# Shaping a minibinder for phosphoribosyl-ATP diphosphatase

Target, a bacterial phosphoribosyl-ATP diphosphatase: MTNFEKVRLFMKTYGQEVKDKAGFSDAKTNKLRIDLIKEELEELTEAMQDENLLEVADALTDILYVTYGAGHAFGIDLDKCFEEVQNSNMSKLGEDGKPIYNEAGKVMKGPNYFKPDLSKYLN

Starting minibinder, 66 residues: SLRERIERIGRMGDRFVAVELLAAIRAEVQADARLAARNGEEKAPYTARERQEAKRQIRDTRRLFQ

The predicted pose of the binder on its target:
Amino acid sequence: MTNFEKVRLFMKTYGQEVKDKAGFSDAKTNKLRIDLIKEELEELTEAMQDENLLEVADALTDILYVTYGAGHAFGIDLDKCFEEVQNSNMSKLGEDGKPIYNEAGKVMKGPNYFKPDLSKYLN
Amino acid sequence: SLRERIERIGRMGDRFVAVELLAAIRAEVQADARLAARNGEEKAPYTARERQEAKRQIRDTRRLFQ
Repeated sequence: MTNFEKVRLFMKTYGQEVKDKAGFSDAKTNKLRIDLIKEELEELTEAMQDENLLEVADALTDILYVTYGAGHAFGIDLDKCFEEVQNSNMSKLGEDGKPIYNEAGKVMKGPNYFKPDLSKYLN
Repeated sequence: SLRERIERIGRMGDRFVAVELLAAIRAEVQADARLAARNGEEKAPYTARERQEAKRQIRDTRRLFQ
């Protein structure tokens, strides 16, 4: 099971709505999902300021968990979306299979680059 | 106490309200930490230990409502 699938199992086990079709939820759920992510980002910020690596790991893990929760709440398959973005990012490679850099050290788009298209996963 | 307030939130059935209340306590703890940093630890209403314990408890409690 992927991490996204594990969060789906948690939500179904505890009676939370998991959408099968992409779409926004009701106003309470939409606000809850925003608030959960905001609170974990605040805790990450504080953990970084405190230089507390264990609390950084906790906050990062919870950011993943609540982000996947939002994906299920909105019916967005984040495993497929992530793969699309990953394939796009890796499509920046040159024809020799290596990164291309400009004189400033910036990664450039190779001739086979394509933009990610997430619309095909939103029904 | 911070501990007792957070425990009561953890027993709530309405996770939408619970998450809002936890966010309010997190903001209170952060403001207390800023007061301690600016004016000295003895000037803040909570001790450093109380703040640290509350942060851990808020996280554990929020995980019940994710």

The site on the target is mostly helical. It includes an acidic stretch (D35, E39, E40, E42, E43, E46, D50, E55, D58 and D62), the basic residues K28, K31 and R33, the nonpolar or aromatic F10, L32, L36, Y65 and V66, and Q16 in a loop. The binder faces it with helices 2 and 3 and its C-terminus.

All structures and outcomes here are computed estimates of the interface and its quality, untested by experiment. Each round applies one or more binder substitutions to the running best, initially the starting design, and is compared with it.

## The middle of the site

Round 1. What follows from R62E, a charge reversal on binder helix 3?

Prediction: R62E ranks worse and is dropped. Binder R62 lies against target L36, E39 and E40 and forms salt bridges with E40 and E43. The variant cannot be placed reliably, but a glutamate here would presumably turn attraction to those carboxylates into repulsion.

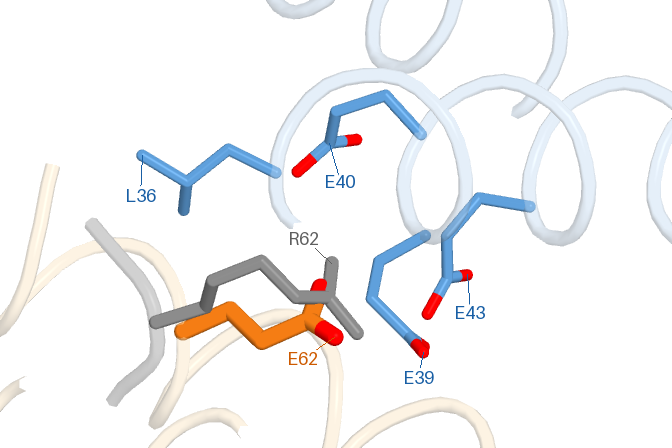
R62E near target L36, E39, E40 and E43, with the old side chain in gray, the new one in orange and target residues in blue. Here and below, any dashes link polar atoms that lie close in one sampled model; the description keeps to bonds found in a majority of the models.

Round 2. How does F65Y, which adds a hydroxyl to a ring on helix 3, fare?

Prediction: F65Y is predicted to be harmless, and the running best stays as it is. Binder F65 only grazes target L36, so there may be little to disturb. The tyrosine's contacts remain uncertain.

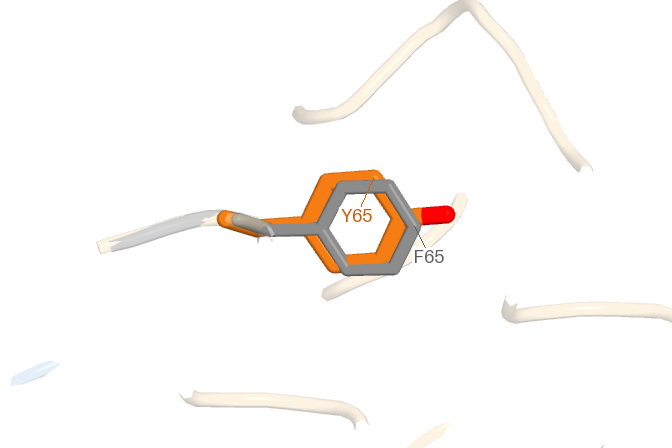
F65Y, with no target residue near enough to be drawn.

Round 3. What does A23T do on helix 2?

Prediction: A23T ranks about the same and is not kept. Binder A23 rests against target E39. Threonine is larger and more polar, but without a dependable model of this complex, how it fits is unknown.

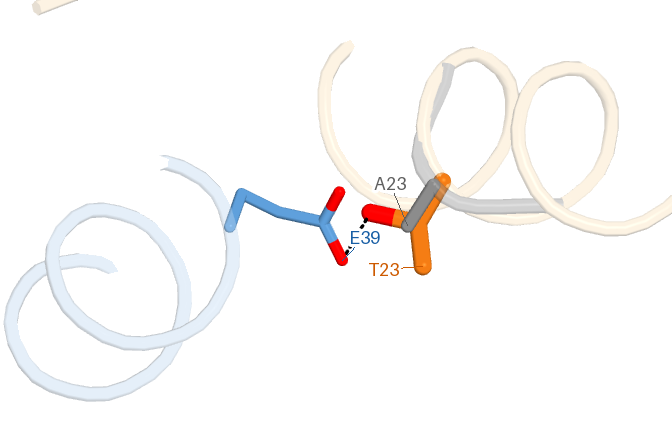
A23T beside target E39.

## Along helix 2

Round 4. What happens when R15Q removes a positive charge?

Prediction: R15Q leaves predicted affinity about level and is not adopted. Binder R15 hydrogen-bonds to target Q16 and lies against Q16 and L32, but it is also near the positive target R33. The variant's placement is uncertain, though relief of that repulsion could offset any lost contact.

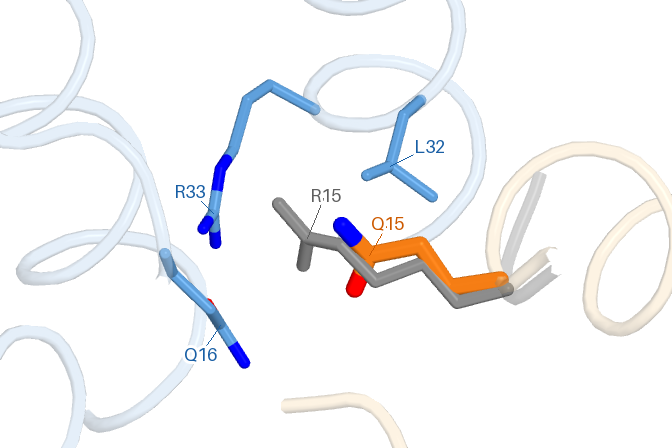
R15Q among target Q16, L32 and R33.

Round 5. How does R15V, with a small nonpolar side chain at the same position, compare?

Prediction: R15V also ranks about the same, so arginine stays. Valine keeps the contact with target L32 but no longer reaches Q16 or puts a like charge near R33. Hydrogen bonds from binder Q30 to target E42 and from the binder Q66 backbone to target Q16 also disappear. Together, these two rounds suggest that position 15 is permissive, perhaps because arginine brings both benefits and costs.

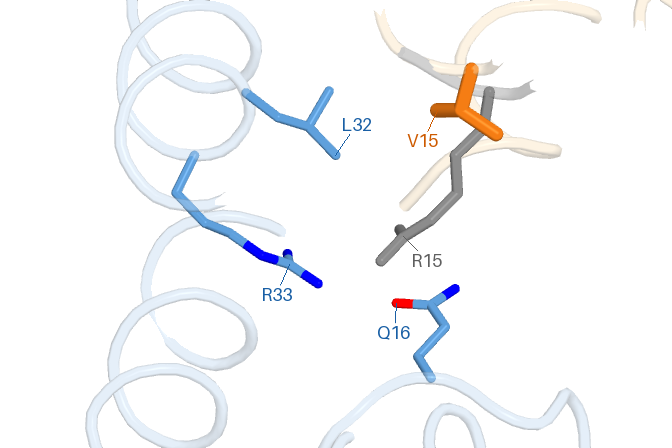
R15V with target Q16, L32 and R33.

Round 6. What comes of F16Y+A33R, at opposite ends of helix 2?

Prediction: F16Y+A33R ranks better and becomes the running best. Binder Y16 lies against target K28 and L32, as phenylalanine does. Binder A33 has no steady partner, whereas the long, positive arginine forms salt bridges with target E46 and D50. Binder K55 also gains a salt bridge to target E55. The added charge pairing is a plausible cause, but neither substitution is tested alone, so the credit belongs to the pair.

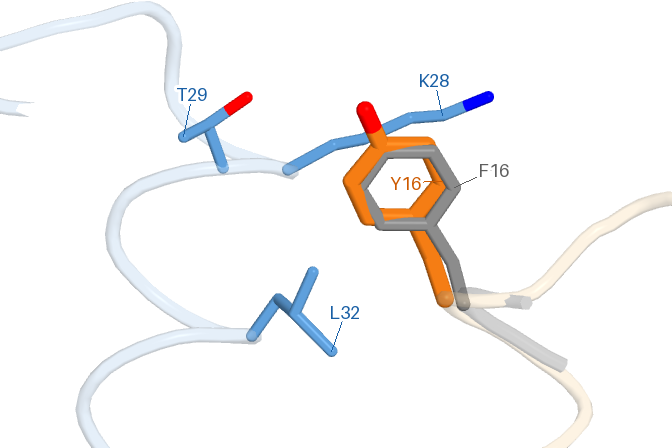
F16Y beside target K28, T29 and L32.

## Helix 3 and the acidic stretch

Round 7. How does the design respond to an aromatic ring introduced by R62Y?

Prediction: Predicted affinity decreases sharply with R62Y, and it is discarded. In the running best, binder R62 touches target L36 and E39 and pairs with the charges of E39, E40 and E43. No reliable arrangement emerges for the variant. Tyrosine offers bulk but no positive charge, which is probably what this cluster of glutamates favors.

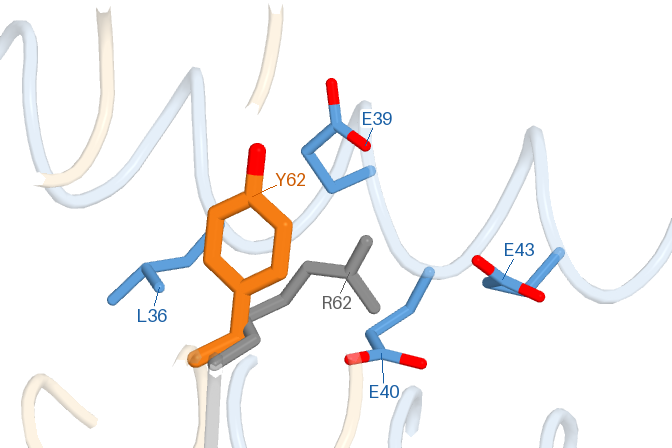
R62Y facing target L36, E39, E40 and E43.

Round 8. What is the effect of R63K, which trades one basic residue for another?

Prediction: R63K is predicted to be harmless, though it is not carried forward. Binder R63 forms salt bridges with target D58 and D62, while lysine only brushes them. Positive charge near these aspartates may be enough, even without close pairing.

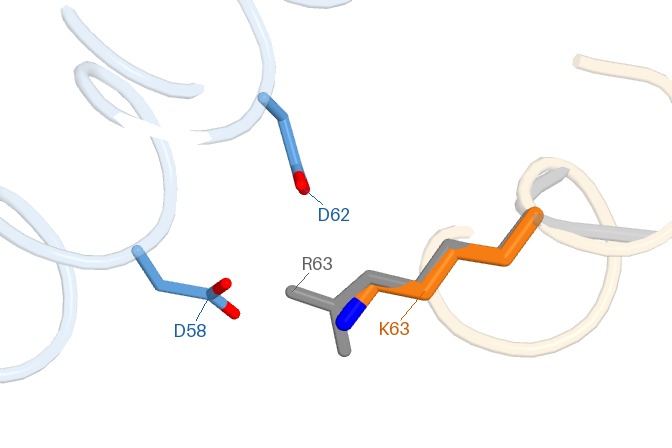
R63K next to target D58 and D62.

Round 9. Where does R63E+Q66H, altering helix 3 and the C-terminus, rank?

Prediction: R63E+Q66H ranks far worse, and neither substitution is kept. Before the change, binder R63 pairs with target D58 and D62, while binder Q66 touches target V66 and hydrogen-bonds through its backbone to target Q16. The new contacts cannot be established. Repulsion between glutamate and the aspartates would fit the tolerance of lysine in round 8, but the histidine may contribute too.

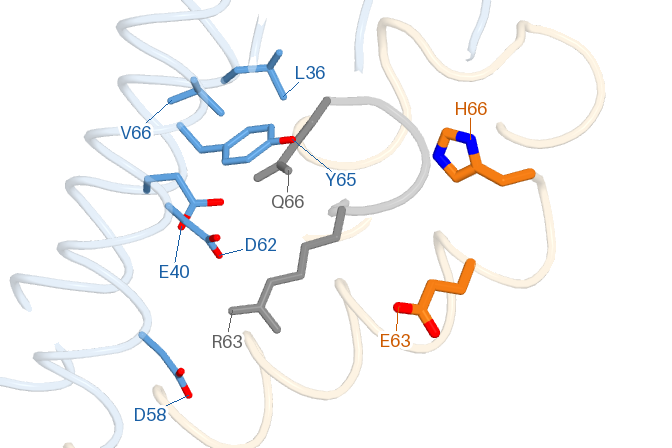
R63E+Q66H laid onto the earlier design's pose, with target L36, E40, D58, D62, Y65 and V66.

Round 10. What does K55I, placing a branched hydrocarbon on helix 3, do?

Prediction: K55I is predicted to be harmful, so lysine remains. Binder K55 lies along target E46 and forms salt bridges with E46, D50 and E55. The variant has no trustworthy docked structure, but isoleucine cannot make such bridges, which likely accounts for the decline.

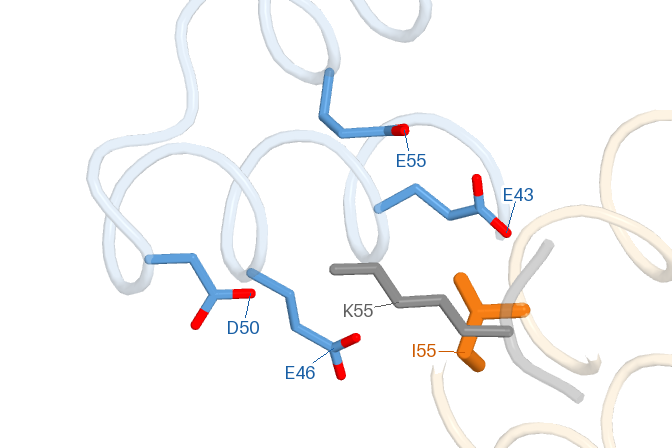
K55I near target E43, E46, D50 and E55.

Round 11. How does the larger side chain of I58Y affect the design?

Prediction: With I58Y, predicted affinity decreases, and the running best stands. Binder I58 makes only glancing contact with target E43, and the tyrosine's position is unresolved. Crowding is possible, but the contacts do not explain this result.

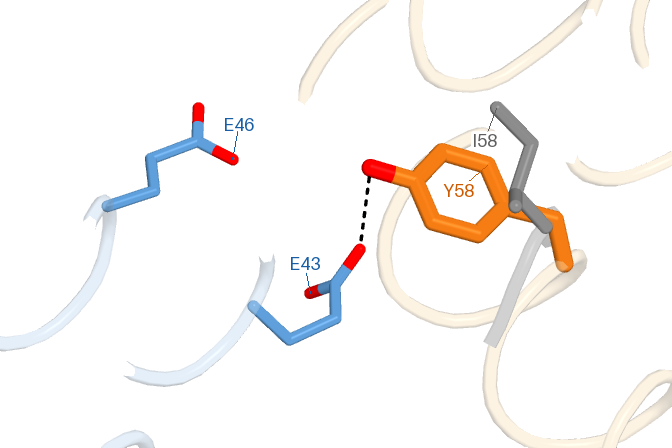
I58Y beside target E43 and E46.

Round 12. What results from combining two helix 3 substitutions in K55N+R62K?

Prediction: K55N+R62K ranks far worse and is set aside. Binder K55 bridges to target E46, D50 and E55, and binder R62 to target E39, E40 and E43. Neither replacement can be located with confidence. Asparagine is short and neutral, while lysine keeps the charge but lacks the broad guanidinium group with which arginine engages neighboring carboxylates. Either change, or both, could be responsible.

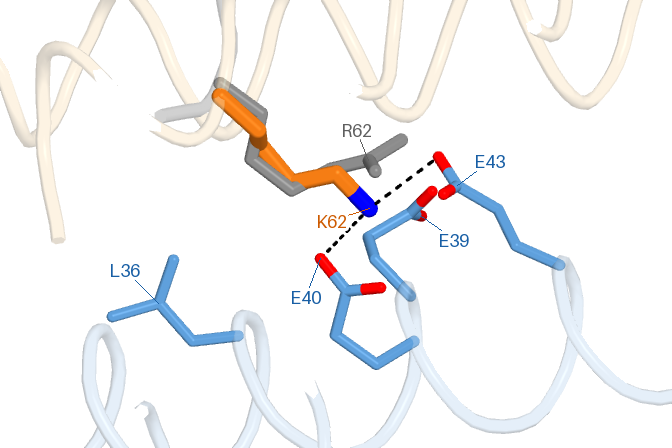
R62K with target L36, E39, E40 and E43.

## The C-terminus and the loop before helix 2

Round 13. What happens when Q66F makes the C-terminal residue aromatic?

Prediction: Predicted affinity increases greatly with Q66F, which joins the running best. Binder Q66 leans on target V66, whereas phenylalanine nestles among target F10, L36, D62, Y65 and V66. The backbone hydrogen bond to target Q16 persists in this model. The ring appears to fill a largely hydrophobic pocket, burying surface that the polar glutamine leaves unused.

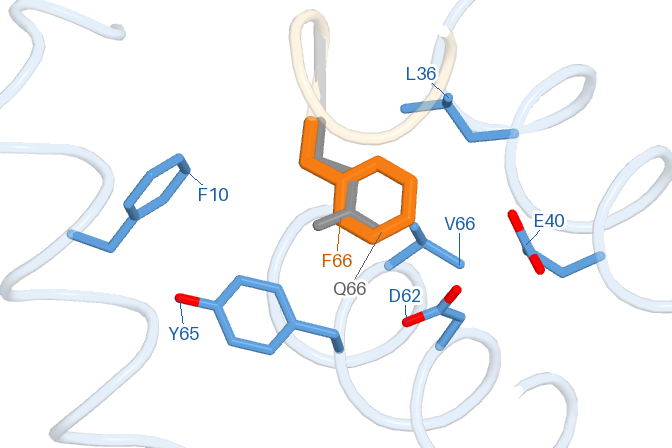
Q66F among target F10, L36, E40, D62, Y65 and V66.

Round 14. How does D14E, lengthening an acidic loop residue by one methylene, fare?

Prediction: D14E is predicted to be helpful and is carried forward. Binder D14 has no lasting contact with the target, but glutamate forms a salt bridge with target K28. Binder V19 also gains contact with target D35. Since the charge is unchanged, the extra reach is the likely explanation.

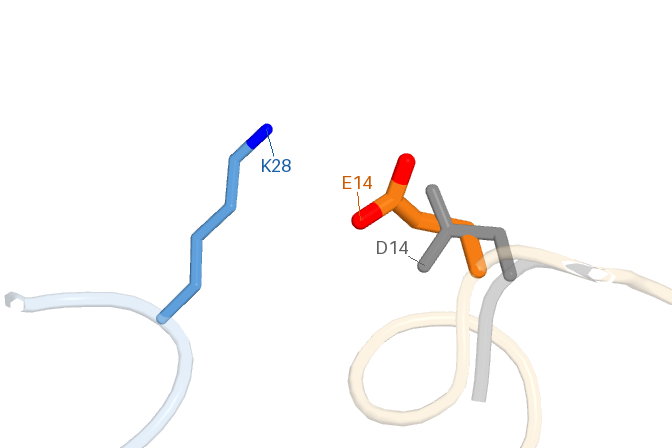
D14E beside target K28.

Round 15. What follows when F66R puts a positive charge at the C-terminus?

Prediction: F66R ranks worse, so phenylalanine stays. Arginine still touches target F10 and Y65 and forms a salt bridge with D62, but gives up the ring's contacts with L36 and V66. The backbone hydrogen bond, modelled to target R33 in the running best, shifts to target Q16. Elsewhere, binder Q30 loses its hydrogen bond to target E42, and binder R59 its salt bridge to target E43. The new charge pair apparently cannot repay these losses.

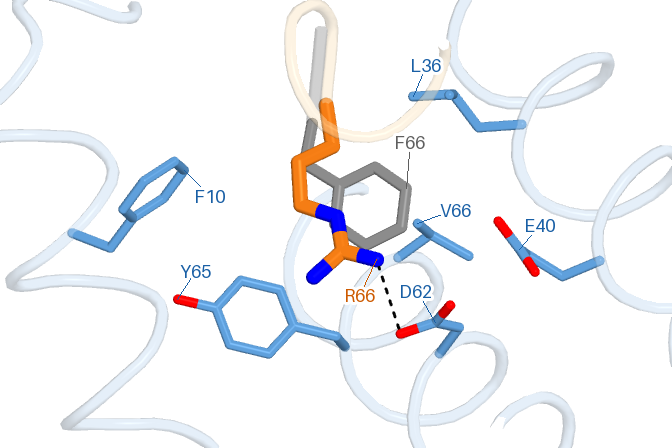
F66R with target F10, L36, E40, D62, Y65 and V66.

Round 16. What does F65M, exchanging the neighboring ring for a flexible chain, do?

Prediction: Predicted affinity is essentially unchanged by F65M, which is not retained. Both side chains merely skim target L32 and L36, and the binder F66 backbone regains its hydrogen bond to target Q16. As in round 2, position 65 seems peripheral.

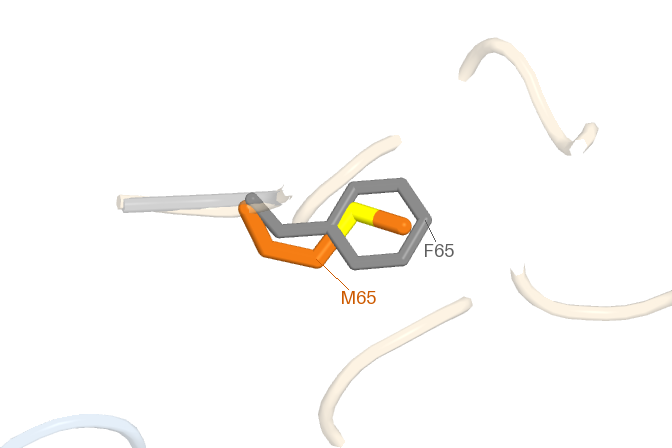
F65M, with no target residue close enough to show.

Round 17. How does E14D+F66Y compare with the running best?

Prediction: E14D+F66Y ranks worse and is not adopted. Aspartate at binder position 14 loses the salt bridge to target K28, and binder V19 loses contact with target D35. Binder Y66 keeps the ring's contacts with target F10, L36, D62, Y65 and V66, adds a hydrogen bond to target E40, and moves its backbone hydrogen bond from target R33 to Q16. Undoing the gain of round 14 could explain the decline, so the tyrosine's own effect remains unknown.

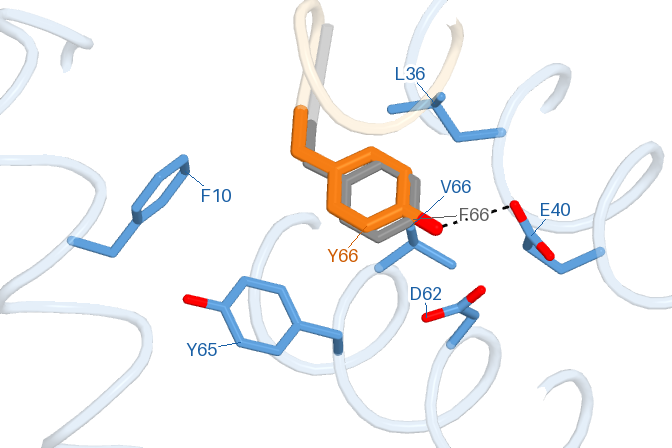
F66Y among target F10, L36, E40, D62, Y65 and V66.

## The whole interface

The overall best design is that of round 14, carrying D14E+F16Y+A33R+Q66F. It ranks far better than the start, and its interface is modelled with confidence.

Its sequence: SLRERIERIGRMGERYVAVELLAAIRAEVQADRRLAARNGEEKAPYTARERQEAKRQIRDTRRLFF

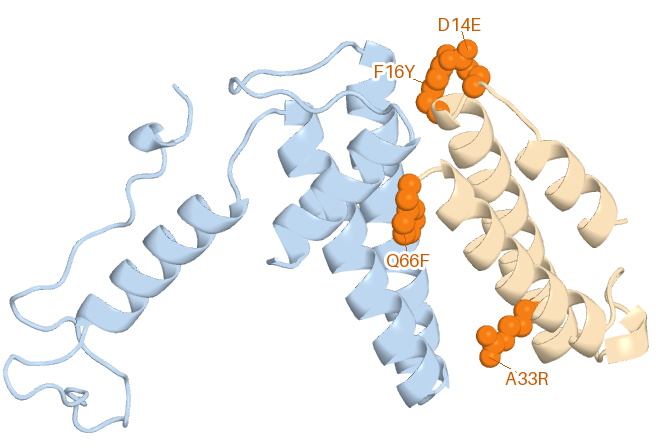
The final complex, with the target in pale blue, the binder in pale orange and side chains that differ from the start as orange spheres.

The predictions favor long, positive side chains along the target's acidic stretch. The clearest cases are binder R62, facing target E39, E40 and E43, and binder K55, facing target E46, D50 and E55. Binder R26, R33, R59 and R63 extend this pairing, although only R63 is varied alone, and it accepts lysine. Near the target's basic residues the preference reverses: binder E14 reaches target K28 where aspartate does not, and binder E20 pairs with target K31.

They also favor a hydrophobic ring at binder position 66, with phenylalanine the best-supported choice for the pocket around target F10, L36, Y65 and V66. Binder Y16 and V19 cover target L32, while binder positions 15, 23 and 65 tolerate the substitutions tried.

For predicted affinity, the binder changes to avoid are removing or reversing the charge at 62, making 55 nonpolar, putting tyrosine at 58 and trading the ring at 66 for arginine. The combinations R63E+Q66H, K55N+R62K and E14D+F66Y are disfavored as well. The modelled target prefers complementary charges on side chains long enough to reach their partners, together with an aromatic anchor in its nonpolar pocket.